# Exploring a minibinder for a Noviherbaspirillum thermonuclease family protein

The target is a thermonuclease family protein from Noviherbaspirillum.

Target sequence: MKLSHRSASFLFIGTLLTSSVAYAEKVKSIEDGNTMTILLDERPVLLKLAHIDAPEKKQAFGEASRQALAELCLGKNAVLQNKQFDYAGTLVAVVQCDGNEANRIQVERGFAWVDPKHNNDLSLPALEAMARRDRRGLWSEDDPTPPWKFRRSGRKTKLSQVRHSDDAICFVDKWGSYRIVDGDRRYGC

Starting binder: NDEDDDELADEINFLVAHIIVELQKQVPDKAKLSEMIDEALDIADEGDFDGAGEELKKLKAAQ

Predicted starting complex, target first:
Amino acid sequence: MKLSHRSASFLFIGTLLTSSVAYAEKVKSIEDGNTMTILLDERPVLLKLAHIDAPEKKQAFGEASRQALAELCLGKNAVLQNKQFDYAGTLVAVVQCDGNEANRIQVERGFAWVDPKHNNDLSLPALEAMARRDRRGLWSEDDPTPPWKFRRSGRKTKLSQVRHSDDAICFVDKWGSYRIVDGDRRYGC
Amino acid sequence: NDEDDDELADEINFLVAHIIVELQKQVPDKAKLSEMIDEALDIADEGDFDGAGEELKKLKAAQ
Repeated sequence: MKLSHRSASFLFIGTLLTSSVAYAEKVKSIEDGNTMTILLDERPVLLKLAHIDAPEKKQAFGEASRQALAELCLGKNAVLQNKQFDYAGTLVAVVQCDGNEANRIQVERGFAWVDPKHNNDLSLPALEAMARRDRRGLWSEDDPTPPWKFRRSGRKTKLSQVRHSDDAICFVDKWGSYRIVDGDRRYGC
Repeated sequence: NDEDDDELADEINFLVAHIIVELQKQVPDKAKLSEMIDEALDIADEGDFDGAGEELKKLKAAQ
């Protein structure tokens, strides 16, 4: 890209103001608790927060998680670190909103899980453990279903409904298909 | 299977949290750290947790 954050052209407008634009992308909208849309040269770009996985929109705490991220980032400048692209071509990064690392704060406040498949920040699991201990946000529920399990259960529910019309032990709720084990719901039919 | 993967995910996050707590002590127990890091590396390999696995290898080398 020839367009650098050092765009010398900004020195012509106001030296200190142009330097404050480096590394910052305005947050236009929050899609869910780990996904936002940022503006890059007036173009909307979808961005996922690295290392974490938030409740799905239809999952318990999905809207609360989205609102928590909106409080941190909506309408603010985002500084992106460790930028990568996932399989679908979506930008993935560690996101600083006005100096606050949103990835970390979402975990610390109980609005996201650490995603072990994609986490390379060893400090995050301790923050999740603290959120669990203190029953913050989504951890106020007993044994909350992680979003990756919720997504799998949704797929299994569709396949299981076709295959499992004869299977009497699986039930379906808003978090997916489940069975009862020792009085508790166990997702993953 | 998926339920084994979910258990491995819980285990590695639990172990990594304890490794970080031990590292923050004024006098970390190096034998305990070494054991926890090695176990976390085994879990990372079994669950294909490549990001955590690479960082754990760096952490092991720094000990």

Every structure and binding outcome here is a computed prediction, and nothing was measured.

## 1. D48P

The binder's Asp48 sits in a loop and grazes target Lys117. Is binding gained or reduced with D48P?

Result: Reduced, the prediction says. The mutant finds no reliable pose. Proline may stiffen the loop unhelpfully, and it removes a negative charge near the lysine.

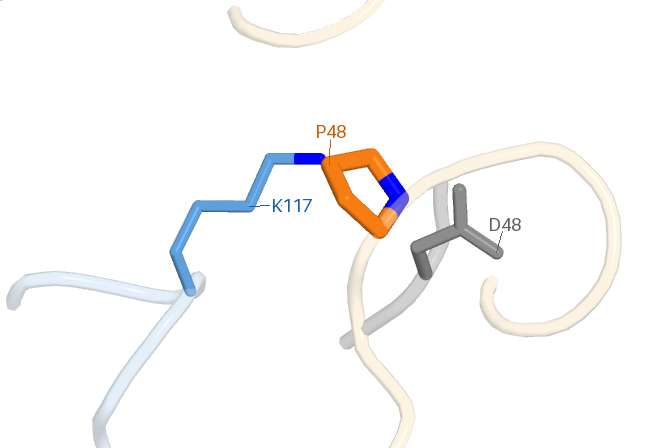
D48P overlaid near Lys117, with the old side chain gray, the new one orange and target residues blue. Dashes in these pictures mark polar contacts in a single prediction; the text counts only contacts that most of the models share.

## 2. F49I/E55Q

The binder's loop residue Phe49 rests on target Pro116 and Lys117, while Glu55, in helix 3, lies against target Asn120 and Leu122. True or false: F49I/E55Q would cost some binding.

Result: True, a loss is predicted. No convincing complex forms. An aromatic ring and a charge disappear together, so neither replacement can take the blame alone.

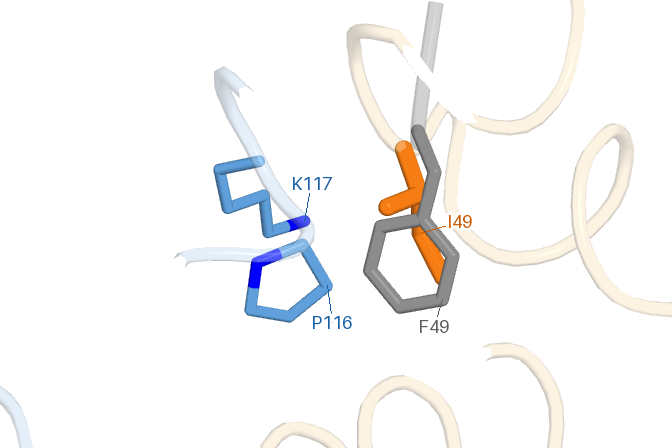
F49I overlaid near target Pro116 and Lys117.

## 3. E55Y

This mutant changes only the binder's Glu55, the neighbor of target Asn120 and Leu122. Can I order E55Y without worrying about losing binding?

Result: No, predicted binding drops. The binder's placement becomes uncertain. A bulky, neutral ring may be a poor substitute for a flexible acid here.

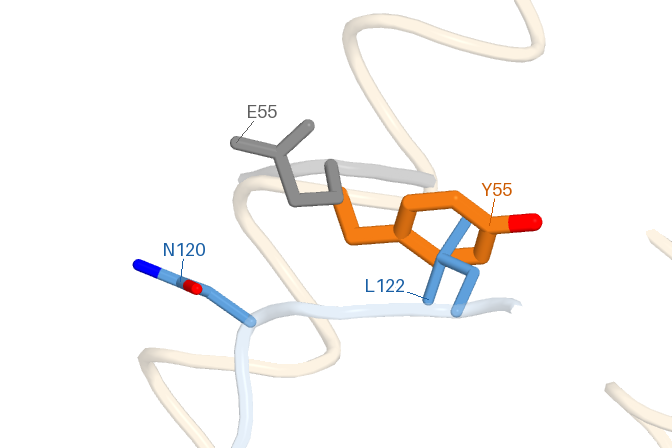
E55Y overlaid near target Asn120 and Leu122.

## 4. L59Q

Leu59, in the binder's helix 3, only brushes target Leu122. How does L59Q change binding?

Result: It erodes modelled binding, leaving no dependable pose. So light a contact hardly explains the loss. Perhaps leucine supports the binder's own helix packing better than polar glutamine does.

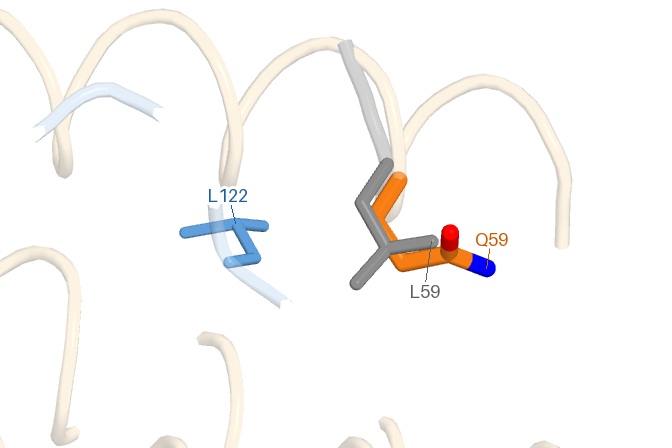
L59Q overlaid near target Leu122.

## 5. A9I

Ala9, in the binder's helix 1, nestles against target Pro116. What would you expect A9I to do to binding strength?

Result: Probably weaken it. The prediction cannot place the mutant with confidence. Isoleucine is hydrophobic, but its branched side chain may need more room than this spot offers.

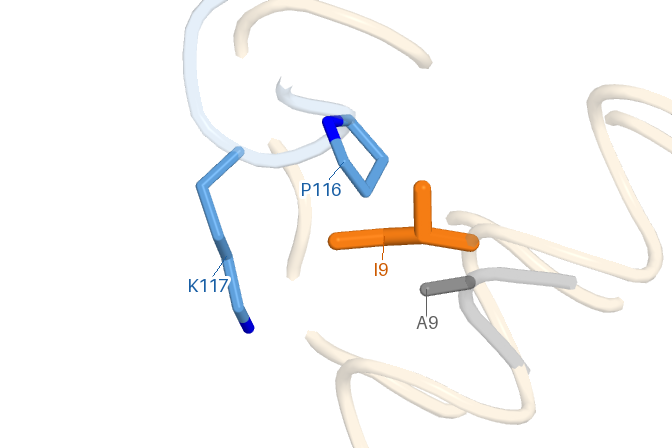
A9I overlaid near target Pro116 and Lys117.

## 6. G47D

Gly47, at the end of the binder's helix 2, makes a backbone hydrogen bond to target Lys117. Does G47D improve affinity?

Result: No, predicted affinity drops, and no clear pose emerges. An acid beside a lysine looks attractive, but this turn may need a backbone shape that glycine adopts more easily.

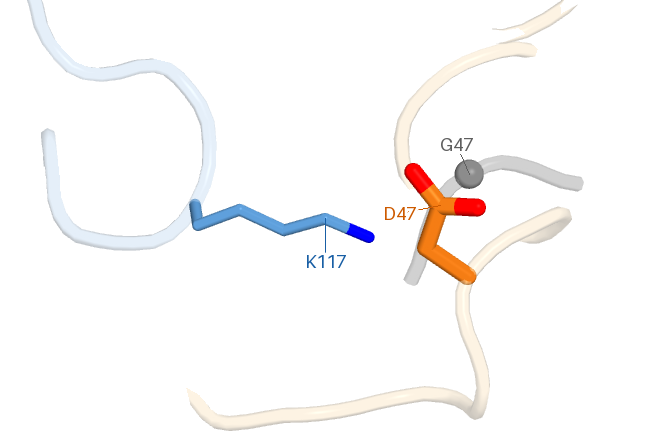
G47D overlaid near target Lys117.

## 7. F49L

Here the binder's Phe49, which covers target Pro116 and Lys117, changes alone. Is binding gained or reduced with F49L?

Result: Neither; predicted binding is about the same. However, the binder docks differently, with Leu49 just grazing target Tyr87. The tie therefore does not show that leucine can do the ring's job, and the starting binder remains the working design.

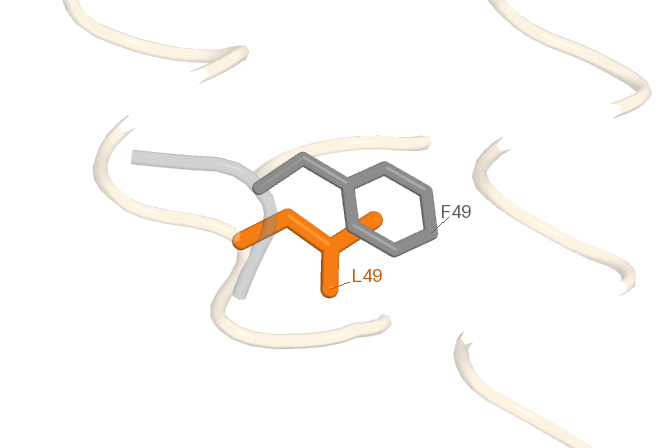
F49L with the two binders superimposed and no target residue close enough to draw.

## 8. A17S

The binder's Ala17, in helix 1, sits against target Pro125 and Ala126. True or false: A17S would cost some binding.

Result: True, modelled binding falls. The docking is no longer trustworthy. Serine probably brings a hydroxyl onto a nonpolar patch, and it also favors helices less than alanine does.

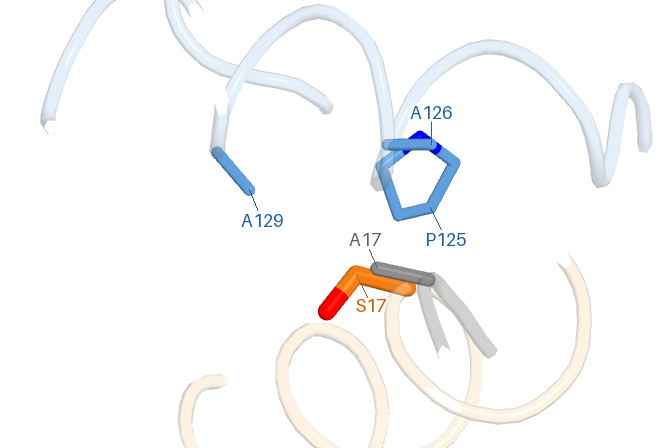
A17S with target Pro125, Ala126 and Ala129.

## 9. A9E

Back to the binder's Ala9 and its contact with target Pro116. Can I order A9E without worrying about losing binding?

Result: No, binding likely drops. The model settles on no firm pose. Both a hydrophobic and a charged replacement have now lost here, which suggests that size is the shared problem.

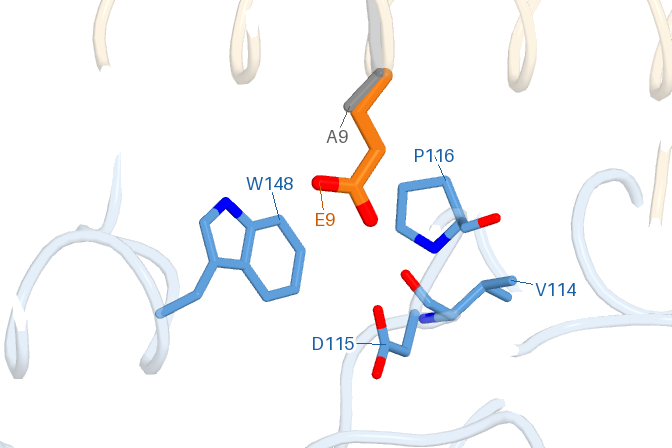
A9E overlaid near target Val114, Asp115, Pro116 and Trp148.

## 10. E55K

This replacement reverses the charge of the binder's Glu55, beside target Asn120 and Leu122. How does E55K change binding?

Result: It erodes predicted binding, and the complex is poorly defined. Lysine is long and flexible too, so, taken with the tyrosine mutant, this hints that glutamate's negative charge matters.

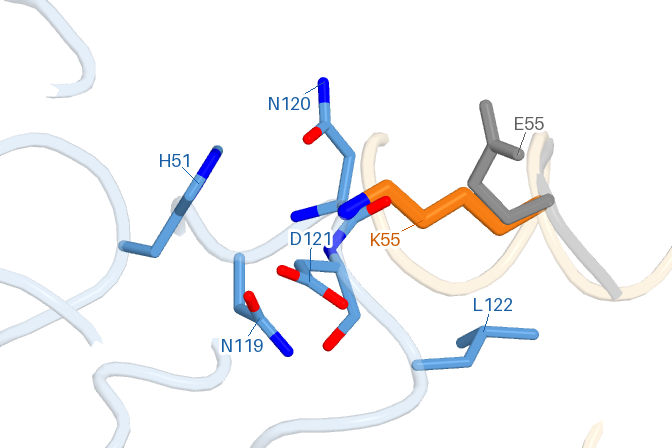
E55K overlaid near target His51, Asn119, Asn120, Asp121 and Leu122.

## 11. F49R

The binder's Phe49, lying across target Pro116 and Lys117, now becomes arginine. What would you expect F49R to do to binding strength?

Result: Probably weaken it. No credible pose is predicted. Arginine brings positive charge toward a lysine, and, like leucine, it lacks the aromatic ring that may hold the original arrangement together.

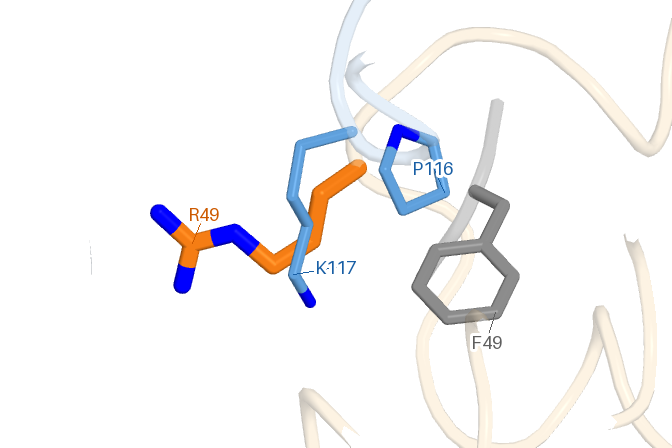
F49R overlaid near target Pro116 and Lys117.

## 12. A9I/D10H

In the binder's helix 1, Ala9 touches target Pro116, and Asp10 forms a salt bridge with target Arg132. Does A9I/D10H improve affinity?

Result: No, computed affinity drops, with no secure placement. A9I already loses by itself, so the pair says little about histidine at position 10.

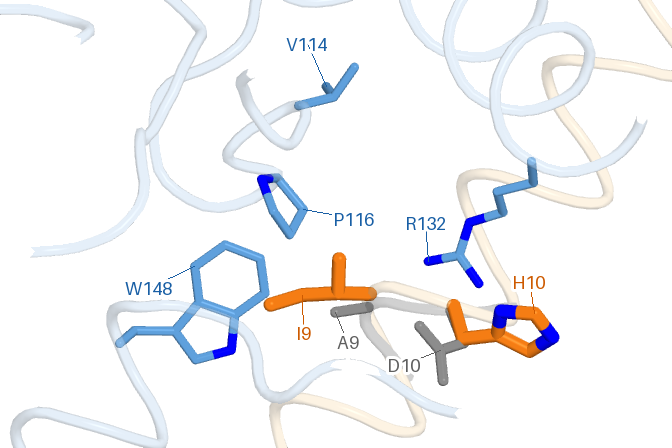
A9I/D10H overlaid near target Val114, Pro116, Arg132 and Trp148.

## 13. D6E/L56W

The binder's Asp6, in helix 1, hydrogen-bonds to target Trp148 and pairs with target Arg152. Its Leu56, in helix 3, leans on target Leu122. Is binding gained or reduced with D6E/L56W?

Result: Reduced, in the model, and the pose is doubtful. The longer acid could misalign its bonds, or tryptophan could crowd the interface; this mutant cannot separate the two.

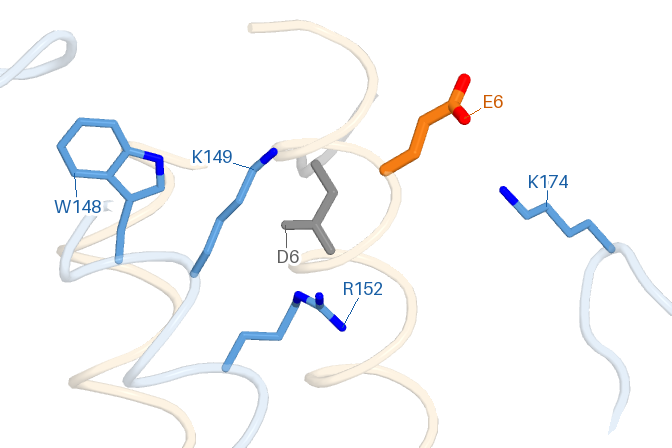
D6E with target Trp148, Lys149, Arg152 and Lys174.

## 14. D10E

This replacement lengthens the binder's Asp10, the salt-bridge partner of target Arg132, by one carbon. True or false: D10E would cost some binding.

Result: False; it is predicted to gain binding, and this mutant becomes the working design. Glu10 keeps no consistent hold on the target, so its contacts do not explain the gain. Glutamate's greater preference for helices may help.

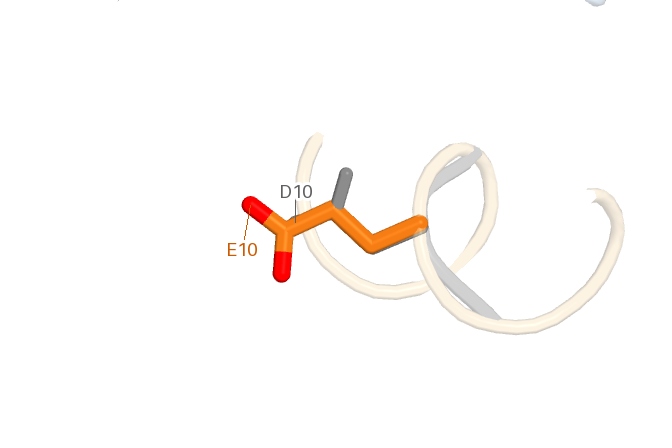
D10E with the two binders superimposed and no target residue close enough to draw.

## 15. H18D/I20M

In helix 1 of the working design, His18 has no lasting target contact, while Ile20 touches target Leu122 and Ala126. Can I order H18D/I20M without worrying about losing binding?

Result: Yes, binding should improve, and both replacements join D10E in the working design. Asp18 also makes no persistent contact, and Met20 keeps Leu122 but gives up Ala126. Flexible methionine may fit more comfortably, or the extra negative charge may suit the target's basic residues, but neither replacement is tested alone.

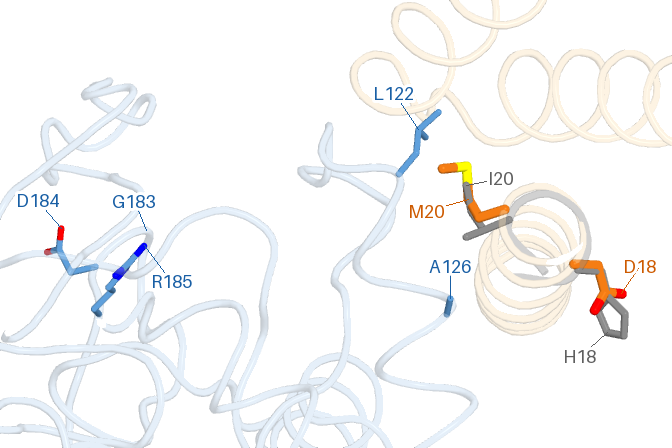
H18D/I20M with target Leu122, Ala126, Gly183, Asp184 and Arg185.

## 16. E55D/L59F

In the binder's helix 3, Glu55 meets target Asn120 and Leu122, and Leu59 skims that same leucine. How does E55D/L59F change binding?

Result: It sharply erodes predicted binding, and no reliable complex remains. The charge is preserved, so the shorter acid's reach, the bulkier ring or both may be responsible. The working design stays as it is.

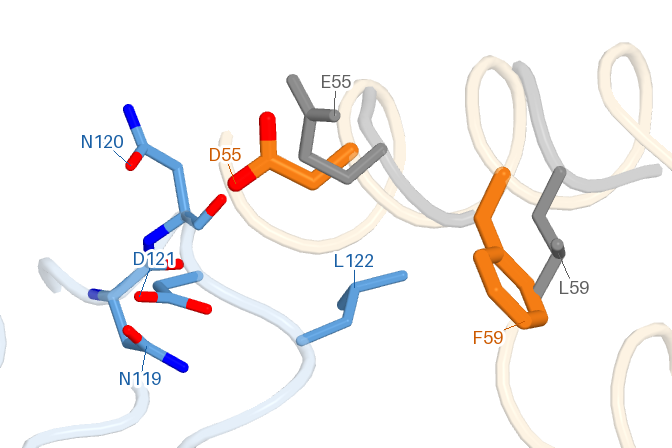
E55D/L59F overlaid near target Asn119, Asn120, Asp121 and Leu122.

## 17. A52Q

Ala52, early in the binder's helix 3, shares a backbone-to-backbone hydrogen bond with target Asn119. What would you expect A52Q to do to binding strength?

Result: Probably strengthen it, and by a large margin, so A52Q enters the working design. Gln52 keeps that bond and adds a backbone bond to target Pro116 and a further hydrogen bond to Asn119. It also packs against Pro116, Asn119 and Leu122. Glutamine seems to suit this loop because it has the length to fill space and an amide for polar partners.

Elsewhere, binder Asp6 now touches target Lys149, and binder Glu10 lies against target Arg132 and forms a salt bridge with it. Binder Gly47 loses its backbone bond to target Lys117.

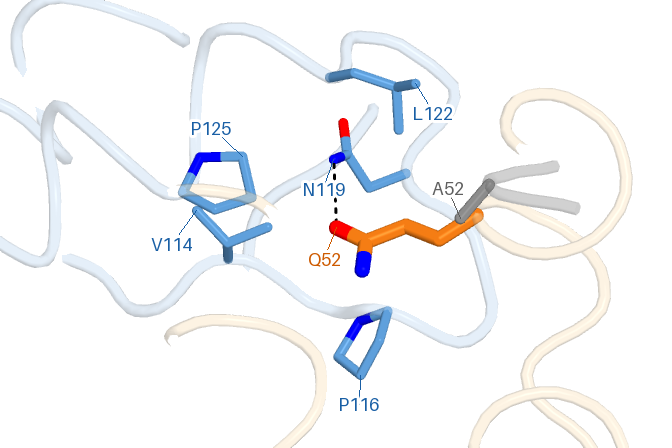
A52Q with target Val114, Pro116, Asn119, Leu122 and Pro125.

## The best design

The best design carries D10E/H18D/I20M/A52Q. Its interface is confidently modelled, and it is predicted to bind far better than the starting binder.

Final sequence: NDEDDDELAEEINFLVADIMVELQKQVPDKAKLSEMIDEALDIADEGDFDGQGEELKKLKAAQ

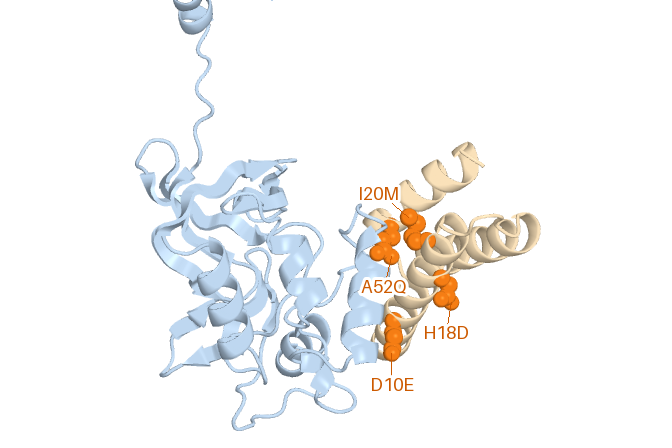
The whole final complex, with the target pale blue, the binder pale orange and the replaced side chains as orange spheres.

## What this target wants from a binder

The predictions favor acids along the early part of helix 1. Binder Asp2 and Asp6 pair with target Arg152, Asp6 also bonds to target Trp148, and binder Glu10 meets target Arg132.

They also favor close nonpolar packing. Binder Ala9 and Ile12 sit on target Pro116, while binder Val16, Ala17 and Met20 cover the patch formed by target Leu122, Pro125 and Ala126. Between these, binder Asn13 bonds to the backbone of target Val114.

Along the target's loop from Pro116 to Leu122, the favored binder residues are aromatic Phe49, long and polar Gln52, and acidic Glu55, with Gly51 bonding to the backbone of target Lys117. Glutamine at 52 gives the clearest predicted gain.

The predictions argue against larger side chains at binder position 9, serine at 17, aspartate at 47, proline at 48, arginine at 49, tyrosine or lysine at 55, and glutamine at 59.